# Mutating a minibinder against a Streptomyces carrier domain

The target is a carrier domain-containing protein from Streptomyces.

Target sequence: MSTSATDLTSDSVRELLSDRKVFPGLPDDLGEDAELVLDSLGLVWLLHVVEERYGLVVEPTDEDIAGLTSLRRLTAYLRTEHLRTARKGGARDDA

Starting binder: SEESLSDDEIEERIERLYRRYSKVIYIVIYLKVKRKIRAQLAASGGAGAAGASEDEEEAIEELIEEKVEEEAEIDSEKFEELFREHFEEARQ

The predicted pose of the binder on its target:
């Protein structure tokens, strides 16, 4: 099934984070704007899965990571990175 | 794609992923440790606040890096377990 990362929602991101129990304390109903404290494996697992599923390769900076403080921010970050990659990949003509 | 991964191929994939993600792992751990240590220093009334000298800042950074290394060792073991389980499930 081919789905775009722009279809990611906070619910789908929450499901990805819950898939392997990488976040054992992540509530099933954590609000989009509630404080999210990512751990290293949770973020790495998410980045790996979005690459497997959507072909999205992301190399977040320390500033990027520091801003991933809620499901909404994390989801928006991934959607924005996907749009940047799709725009470059779809526009072969760089002259 | 192969029908199944050998144990050696799984190990090679885990090592490659770790090298790829080790920077992200470090950054997350560093930010959490730095926040914790600086909060502890501020609570003790020490010079952990913005008024610290360059020497004091260097000592705090060394403490942060020591703790980050400890946490990173633990995370590398959990990383291996996570991705080994993942690749073994894909093999089944």
């Amino acid at each position: 099934m081919s789905t775009s990362a722009t279809d990611l929602t906070s619910d789908s991101v929450r499901e990805l984070l819950s898939d392997r129990k990488v976040f054992p304390g992540l509530p099933d109903d954590l609000g989009e704007d509630a404080e999210l404290v990512l751990d290293s494996l949770g973020l790495v697992w998410l980045l790996h899965v979005v690459e497997e599923r959507y072909g999205l390769v992301v190399e977040p900076t320390d500033e990027d990571i520091a801003g991933l403080t809620s499901l909404r921010r994390l989801t928006a970050y991934l959607r924005t990175e996907h749009l940047r990659t799709a725009r470059k990949g779809g526009a072969r003509d760089d002259a | 794609s192969e029908e199944s991964l050998s144990d050696d191929e799984i190990e090679e994939r885990i090592e490659r992923l770790y090298r790829r993600y080790s920077k992200v792992i470090y950054i997350v751990i560093y930010l959490k440790v730095k926040r914790k240590i600086r909060a502890q220093l501020a609570a003790s009334g020490g010079a952990g606040a913005a008024g610290a000298s360059e020497d004091e800042e260097e000592a705090i950074e060394e403490l942060i890096e020591e703790k980050v290394e400890e946490e990173a060792e633990i995370d590398s073991e959990k990383f291996e377990e996570l991705f080994r389980e993942h690749f073994e499930e894909a093999r089944q």

All structures and binding changes here come from a model's prediction of each variant's interface, not from measurements.

## Step 1: Arg20Lys + Glu71Gln + His86Lys

What do three swaps among polar residues do?

Prediction: Computed binding is about level, and the starting binder remains the parent sequence.

Lysine keeps binder position 20's salt bridge to target Glu51, and position 71 has no steady contact either way. Binder Lys86 still lies against target Trp45, but trades histidine's hydrogen bonds with target Arg20 and Glu52 for a salt bridge to Asp19.

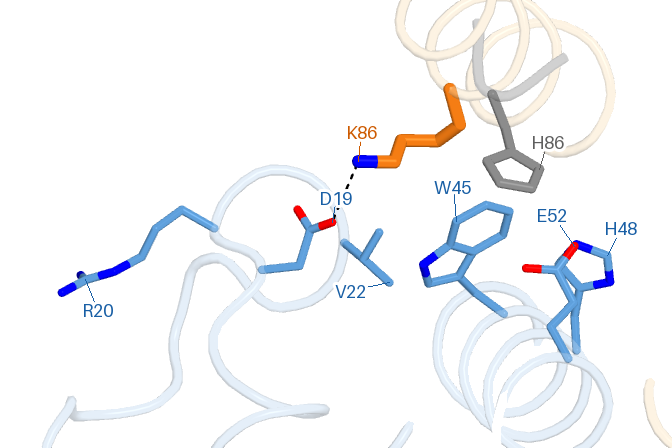
His86Lys, with the old side chain gray, the new one orange, and target residues including Asp19, Trp45 and Glu52 blue. In every panel, a dashed line is a polar contact in that particular model; only those that persist from model to model count as bonds in the text.

## Step 2: Arg20Asn + Glu89Gly

What happens when two charged side chains become neutral?

Prediction: Computed binding goes down sharply, so the parent sequence stays.

The salt bridges from binder Arg20 to target Glu51 and from binder Glu89 to target Arg20 both disappear. The shorter asparagine only grazes the target, and glycine has no side chain to offer. Lost charge pairing is a likely cause, though the two mutations cannot be separated.

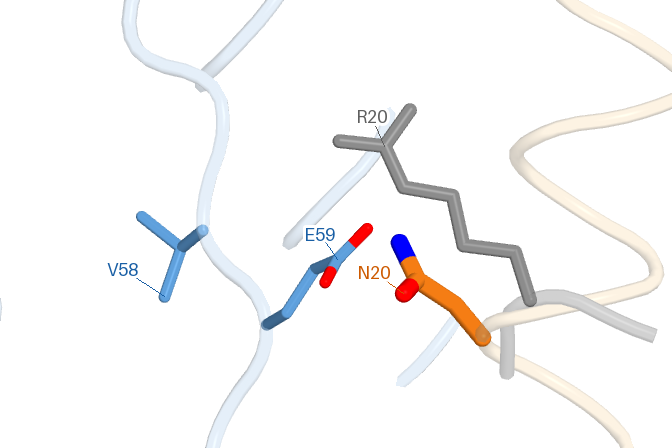
Arg20Asn near target Val58 and Glu59, with the old binder overlaid on the new pose.

## Step 3: Phe79Glu + Glu89Lys

How does the binder fare with an acid replacing a ring and another charge reversed?

Prediction: The calculation strongly disfavors the pair.

Binder Phe79 rests on target Leu41 and Val44. Glutamate hydrogen-bonds to target Ser40 and the Leu41 backbone but loses Val44, and placing a charge against this greasy patch is probably costly. Binder Lys89 also gives up the salt bridge to target Arg20.

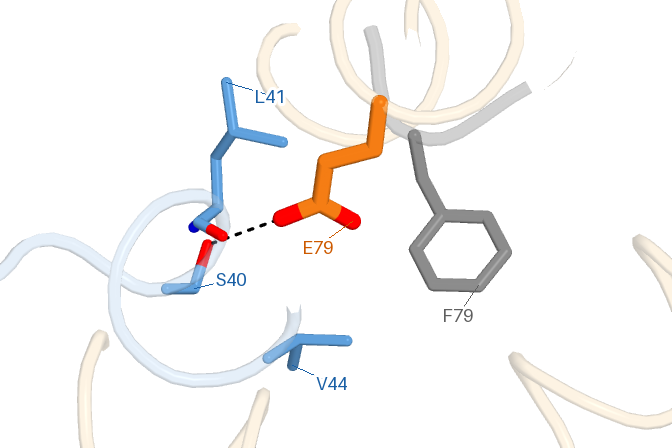
Phe79Glu beside target Ser40, Leu41 and Val44.

## Step 4: Arg20Trp + Tyr21Asn

What if binder position 20 becomes aromatic while its neighbor loses its ring?

Prediction: The effect on computed binding is strongly negative.

In the parent sequence, Arg20 pairs with target Glu51, while Tyr21 covers target Val44, Leu47 and His48. The model cannot place the variant reliably, so its contacts are unknown. Removing a charge partner and a broad packing surface together may be the reason.

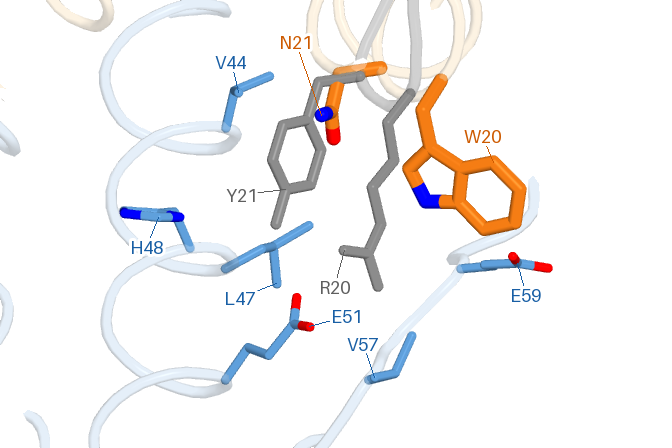
Arg20Trp + Tyr21Asn with target residues including Val44, Leu47, His48 and Glu51.

## Step 5: Glu58Ala + Leu82Met

Does it matter if an acid is trimmed and a leucine becomes methionine?

Prediction: Computed binding hardly moves, and neither mutation is kept.

Binder position 58 makes no lasting target contact. Met82 preserves leucine's packing against target Val22 and Trp45, though not Arg20, as suits an exchange between similarly sized hydrophobic residues.

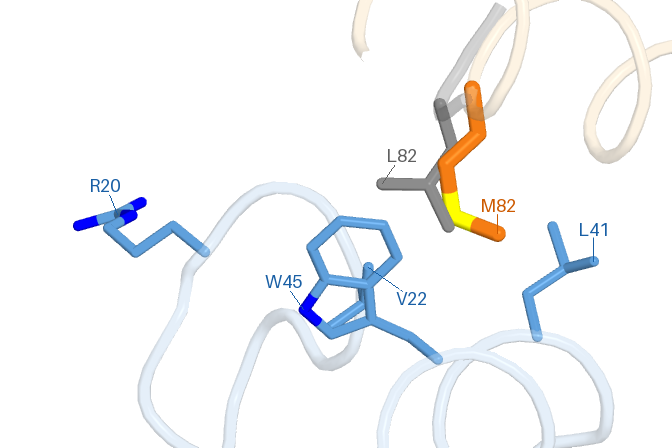
Leu82Met among target Arg20, Val22, Leu41 and Trp45.

## Step 6: Ile29Leu + Phe83Leu

What comes of putting a leucine in each helix?

Prediction: The computed effect is roughly neutral, leaving the parent sequence in place.

Binder Leu83 holds on to target Trp45 and His48 but no longer reaches Val44. Binder Leu29 settles against target Ser40, which isoleucine only brushes, and binder Tyr21 gains a hydrogen bond to target Glu51. Gains and losses may cancel.

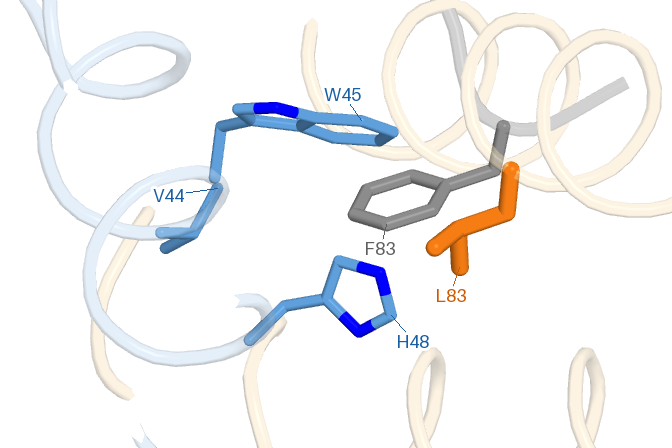
Phe83Leu facing target Val44, Trp45 and His48.

## Step 7: Glu70Pro + His86Lys

How does lysine at binder position 86 fare alongside a proline?

Prediction: Computed binding goes up, and this variant becomes the parent sequence.

Binder Lys86 now lies along target Trp45 and His48 and forms a salt bridge with Glu52. Lysine suits such a site, offering a hydrocarbon stem to the rings and a positive tip to the acid.

Binder Pro70 has no steady target contact, though it could alter the second helix. Since His86Lys finds a different partner in step 1 and brings no gain there, it cannot take sole credit.

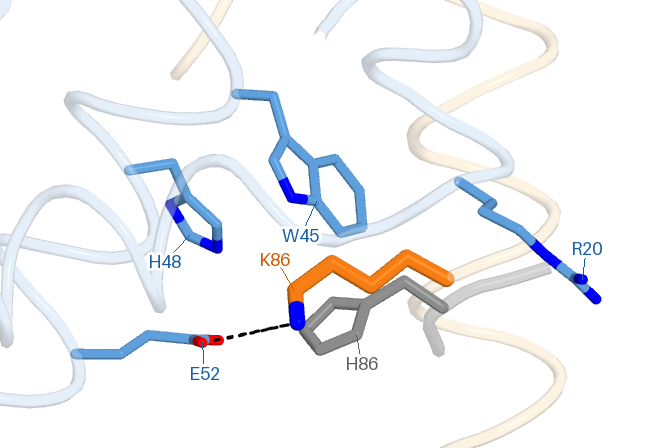
His86Lys with target Arg20, Trp45, His48 and Glu52.

## Step 8: Lys32Leu + Leu82Met + Ala90Glu

What happens when methionine returns with a new leucine and glutamate?

Prediction: The calculation favors the trio, and all three mutations enter the parent sequence.

Binder Leu32 packs against target Asp39, whereas lysine has no stable contact. Binder Met82 keeps target Trp45 and adds Lys21, and binder Asp75 picks up target Leu41. This extra packing may outweigh placing binder Glu90 near the like-charged target Glu52, but no single mutation is isolated.

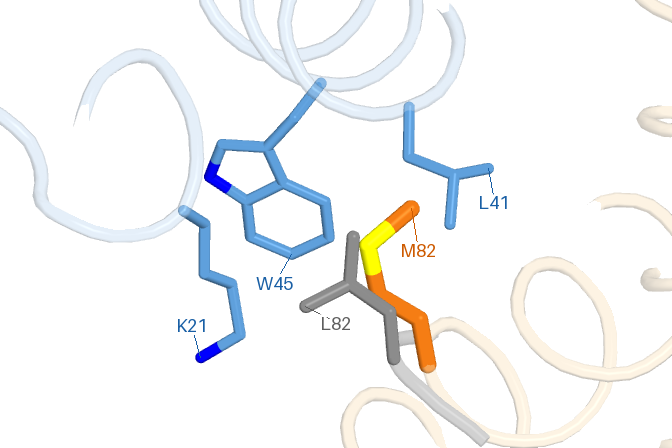
Leu82Met beside target Lys21, Leu41 and Trp45.

## Step 9: Ile27Arg + Phe83Gln

What follows when two hydrophobic residues turn polar?

Prediction: Computed binding falls steeply.

Binder Arg27 replaces packing against target Asp62 and Ile65 with a salt bridge to Asp62 and a hydrogen bond to the Pro60 backbone. Binder Gln83 hydrogen-bonds to target His48 but loses Val44, while binder Val24 leaves target Leu43 and Ile65. The new polar bonds apparently do not repay the lost hydrophobic packing.

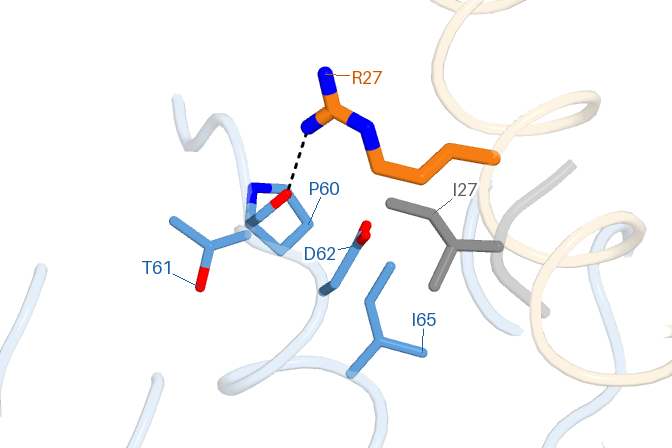
Ile27Arg near target Pro60, Thr61, Asp62 and Ile65.

## Step 10: Arg20Tyr + Ile25Lys

What if a positive charge moves along the first helix?

Prediction: This variant is heavily disfavored by the calculation.

The mutations remove binder Arg20, the partner of target Glu51, and binder Ile25, which sits against target Ser40. No dependable arrangement of the complex emerges, so new contacts cannot explain the result.

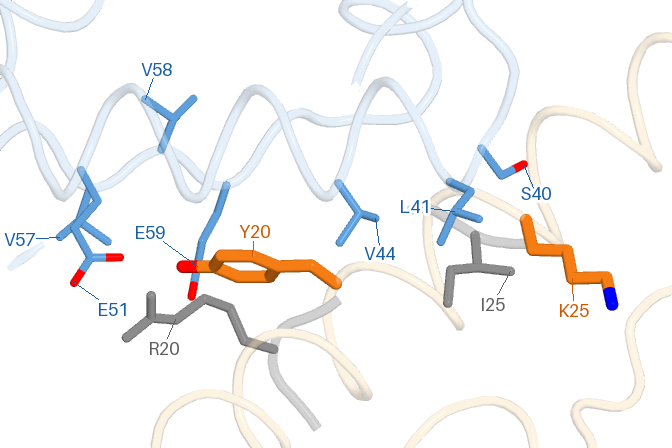
Arg20Tyr + Ile25Lys with target residues including Ser40, Val44 and Glu51.

## Step 11: Arg20Asn + Arg35Tyr + Met82Val

How does the interface respond to replacing two arginines and the methionine?

Prediction: The computed effect is large and negative.

Binder positions 20 and 35 lose their salt bridges to target Glu51 and Glu35, respectively. The short binder Val82 drops target Trp45 and only skims Lys21 and Val22. Binder Lys86 also parts from target Glu52, so both charge pairing and reach may matter.

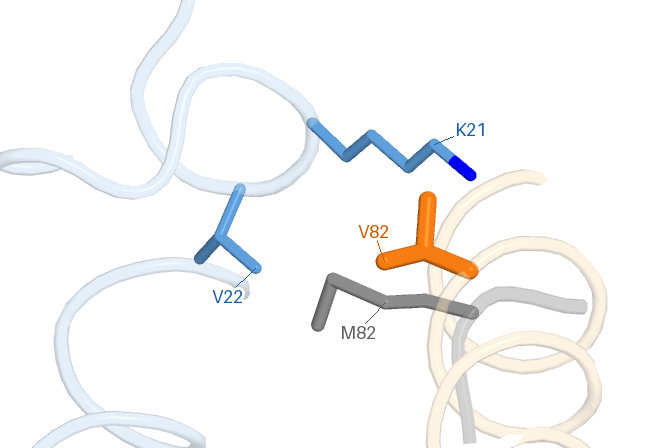
Met82Val near target Lys21 and Val22, with the old binder superimposed on the new pose.

## Step 12: Val24Trp + Ile27Val + Phe83Asn

What does redistributing bulk between the helices do?

Prediction: Computed binding goes down by a wide margin.

Binder Val24 nestles among target Leu43, Val44, Pro60 and Ile65. Of these, tryptophan keeps only Pro60 and turns to Leu47 and Glu59, suggesting it is too big for the original spot. Binder Val27 retains isoleucine's partners, but Asn83 loses target Val44 and scarcely reaches Trp45 and His48.

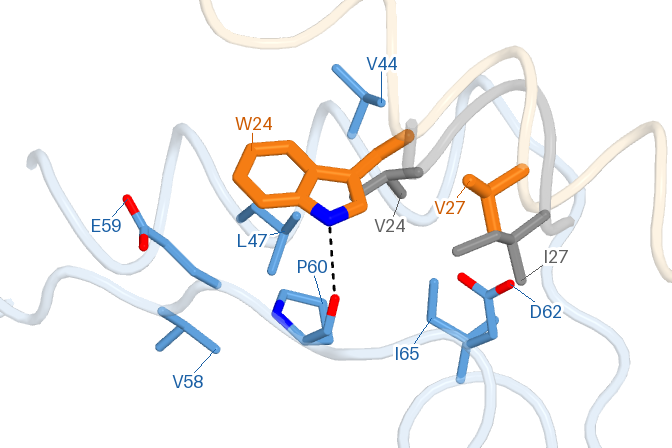
Val24Trp + Ile27Val with target residues including Leu47, Pro60, Asp62 and Ile65.

## Step 13: Tyr21Phe + Lys78Glu + Phe83Leu

What results from two conservative swaps and a charge reversal?

Prediction: The calculation strongly disfavors the combination.

Binder Phe21 keeps target Val44 and Leu47 and adds His48. However, binder Glu78 loses lysine's contact with target Leu41, and binder Leu83 retains only target Trp45. Thinner packing along the second helix may be responsible, although Phe83Leu is tolerated in different company in step 6.

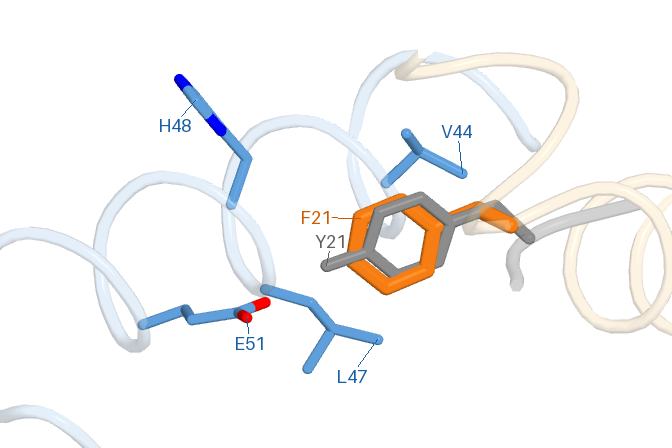
Tyr21Phe facing target Val44, Leu47, His48 and Glu51.

## Step 14: Tyr21Leu + Ile29Val + Phe79Ile

How do smaller hydrophobic side chains perform at these positions?

Prediction: Computed binding drops far below that of the parent sequence.

Binder Leu21 keeps target Val44 but loses Leu47, and binder Val29 pulls back from target Ser40. Binder Ile79 still meets target Leu41 and Val44 and adds Ser40, yet binder Asp75 and Lys78 both release Leu41. Smaller residues may fill the interface less well, though gains elsewhere make the contacts an incomplete explanation.

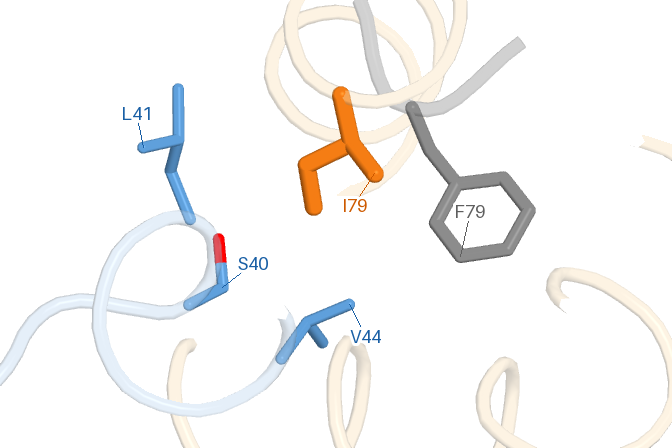
Phe79Ile beside target Ser40, Leu41 and Val44.

## Step 15: Arg20Lys + Arg35Ala + Glu90Leu

What happens when one charge is conserved and two are removed?

Prediction: The effect on computed binding is sharply negative.

Binder Lys20 maintains the bridge to target Glu51, and binder Leu90 removes the like-charge approach to target Glu52. Binder Ala35, however, cannot pair with target Glu35. That loss is a plausible cause, since Arg20Lys is tolerated in step 1, but it is not tested alone.

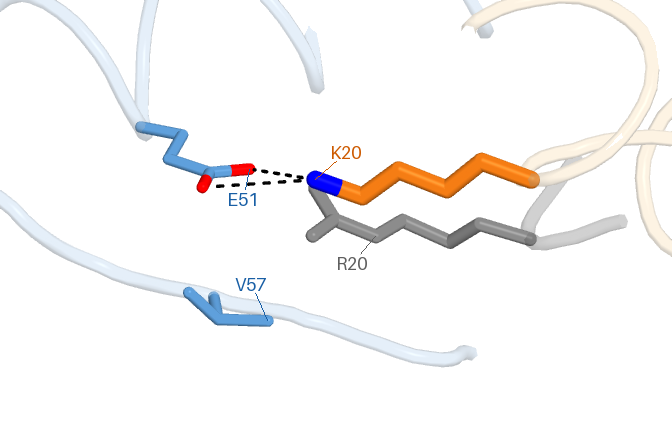
Arg20Lys with target Glu51 and Val57.

## Step 16: Val24Arg + Phe79Leu

What do arginine and leucine bring to these two packing positions?

Prediction: Computed binding goes down greatly, and the parent sequence stands.

The binder shifts on the target. Its Arg24 makes only glancing contacts in place of valine's close packing, and its Ile27 loses target Asp62. Binder Leu79 keeps target Leu41 and Val44 and adds Trp45, so the long, charged arginine in a hydrophobic site seems the likelier problem.

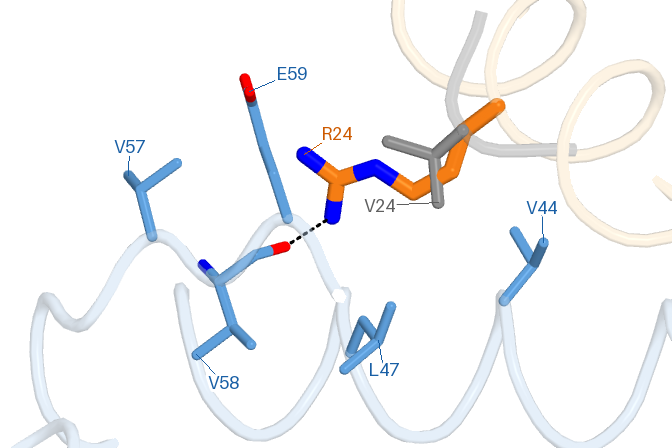
Val24Arg near target Val44, Leu47 and Val57 to Glu59, with the old binder overlaid on the new pose.

## The resulting design

The best design by predicted binding comes from step 8 and carries Lys32Leu + Glu70Pro + Leu82Met + His86Lys + Ala90Glu. Its interface is modelled with confidence.

Final binder: SEESLSDDEIEERIERLYRRYSKVIYIVIYLLVKRKIRAQLAASGGAGAAGASEDEEEAIEELIEEKVEPEAEIDSEKFEEMFREKFEEERQ

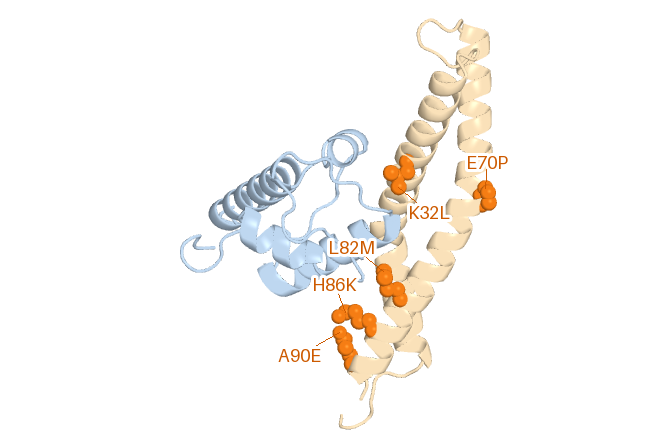
The final complex, with the target pale blue, the binder pale orange, and side chains that differ from the start as orange spheres.

## What this target wants from a binder

The predictions favor a hydrophobic center. On the binder's first helix, Tyr21 covers target Val44 and Leu47, compact Val24 fits among target Leu43, Val44, Pro60 and Ile65, and Ile27 and Leu31 meet target Ile65. On the second, Phe79 and Phe83 span target Leu41, Val44, Trp45 and His48, supported by Asp75 and Lys78 at target Ser40 and Leu41. Binder Leu32 and Met82 extend the packing outward.

Around that center, they favor long, positive side chains facing the target's acids: binder Arg20 with Glu51, Arg35 with Glu35, and Lys86 with Glu52. Lysine can also make the bridge at position 20.

The calculation disfavors variants that remove the positive charge at binder position 20 or 35, put bulk or charge at 24, replace Tyr21, or make 79 or 83 polar, even when new hydrogen bonds form. Because every step combines mutations, these preferences for individual positions remain inferences.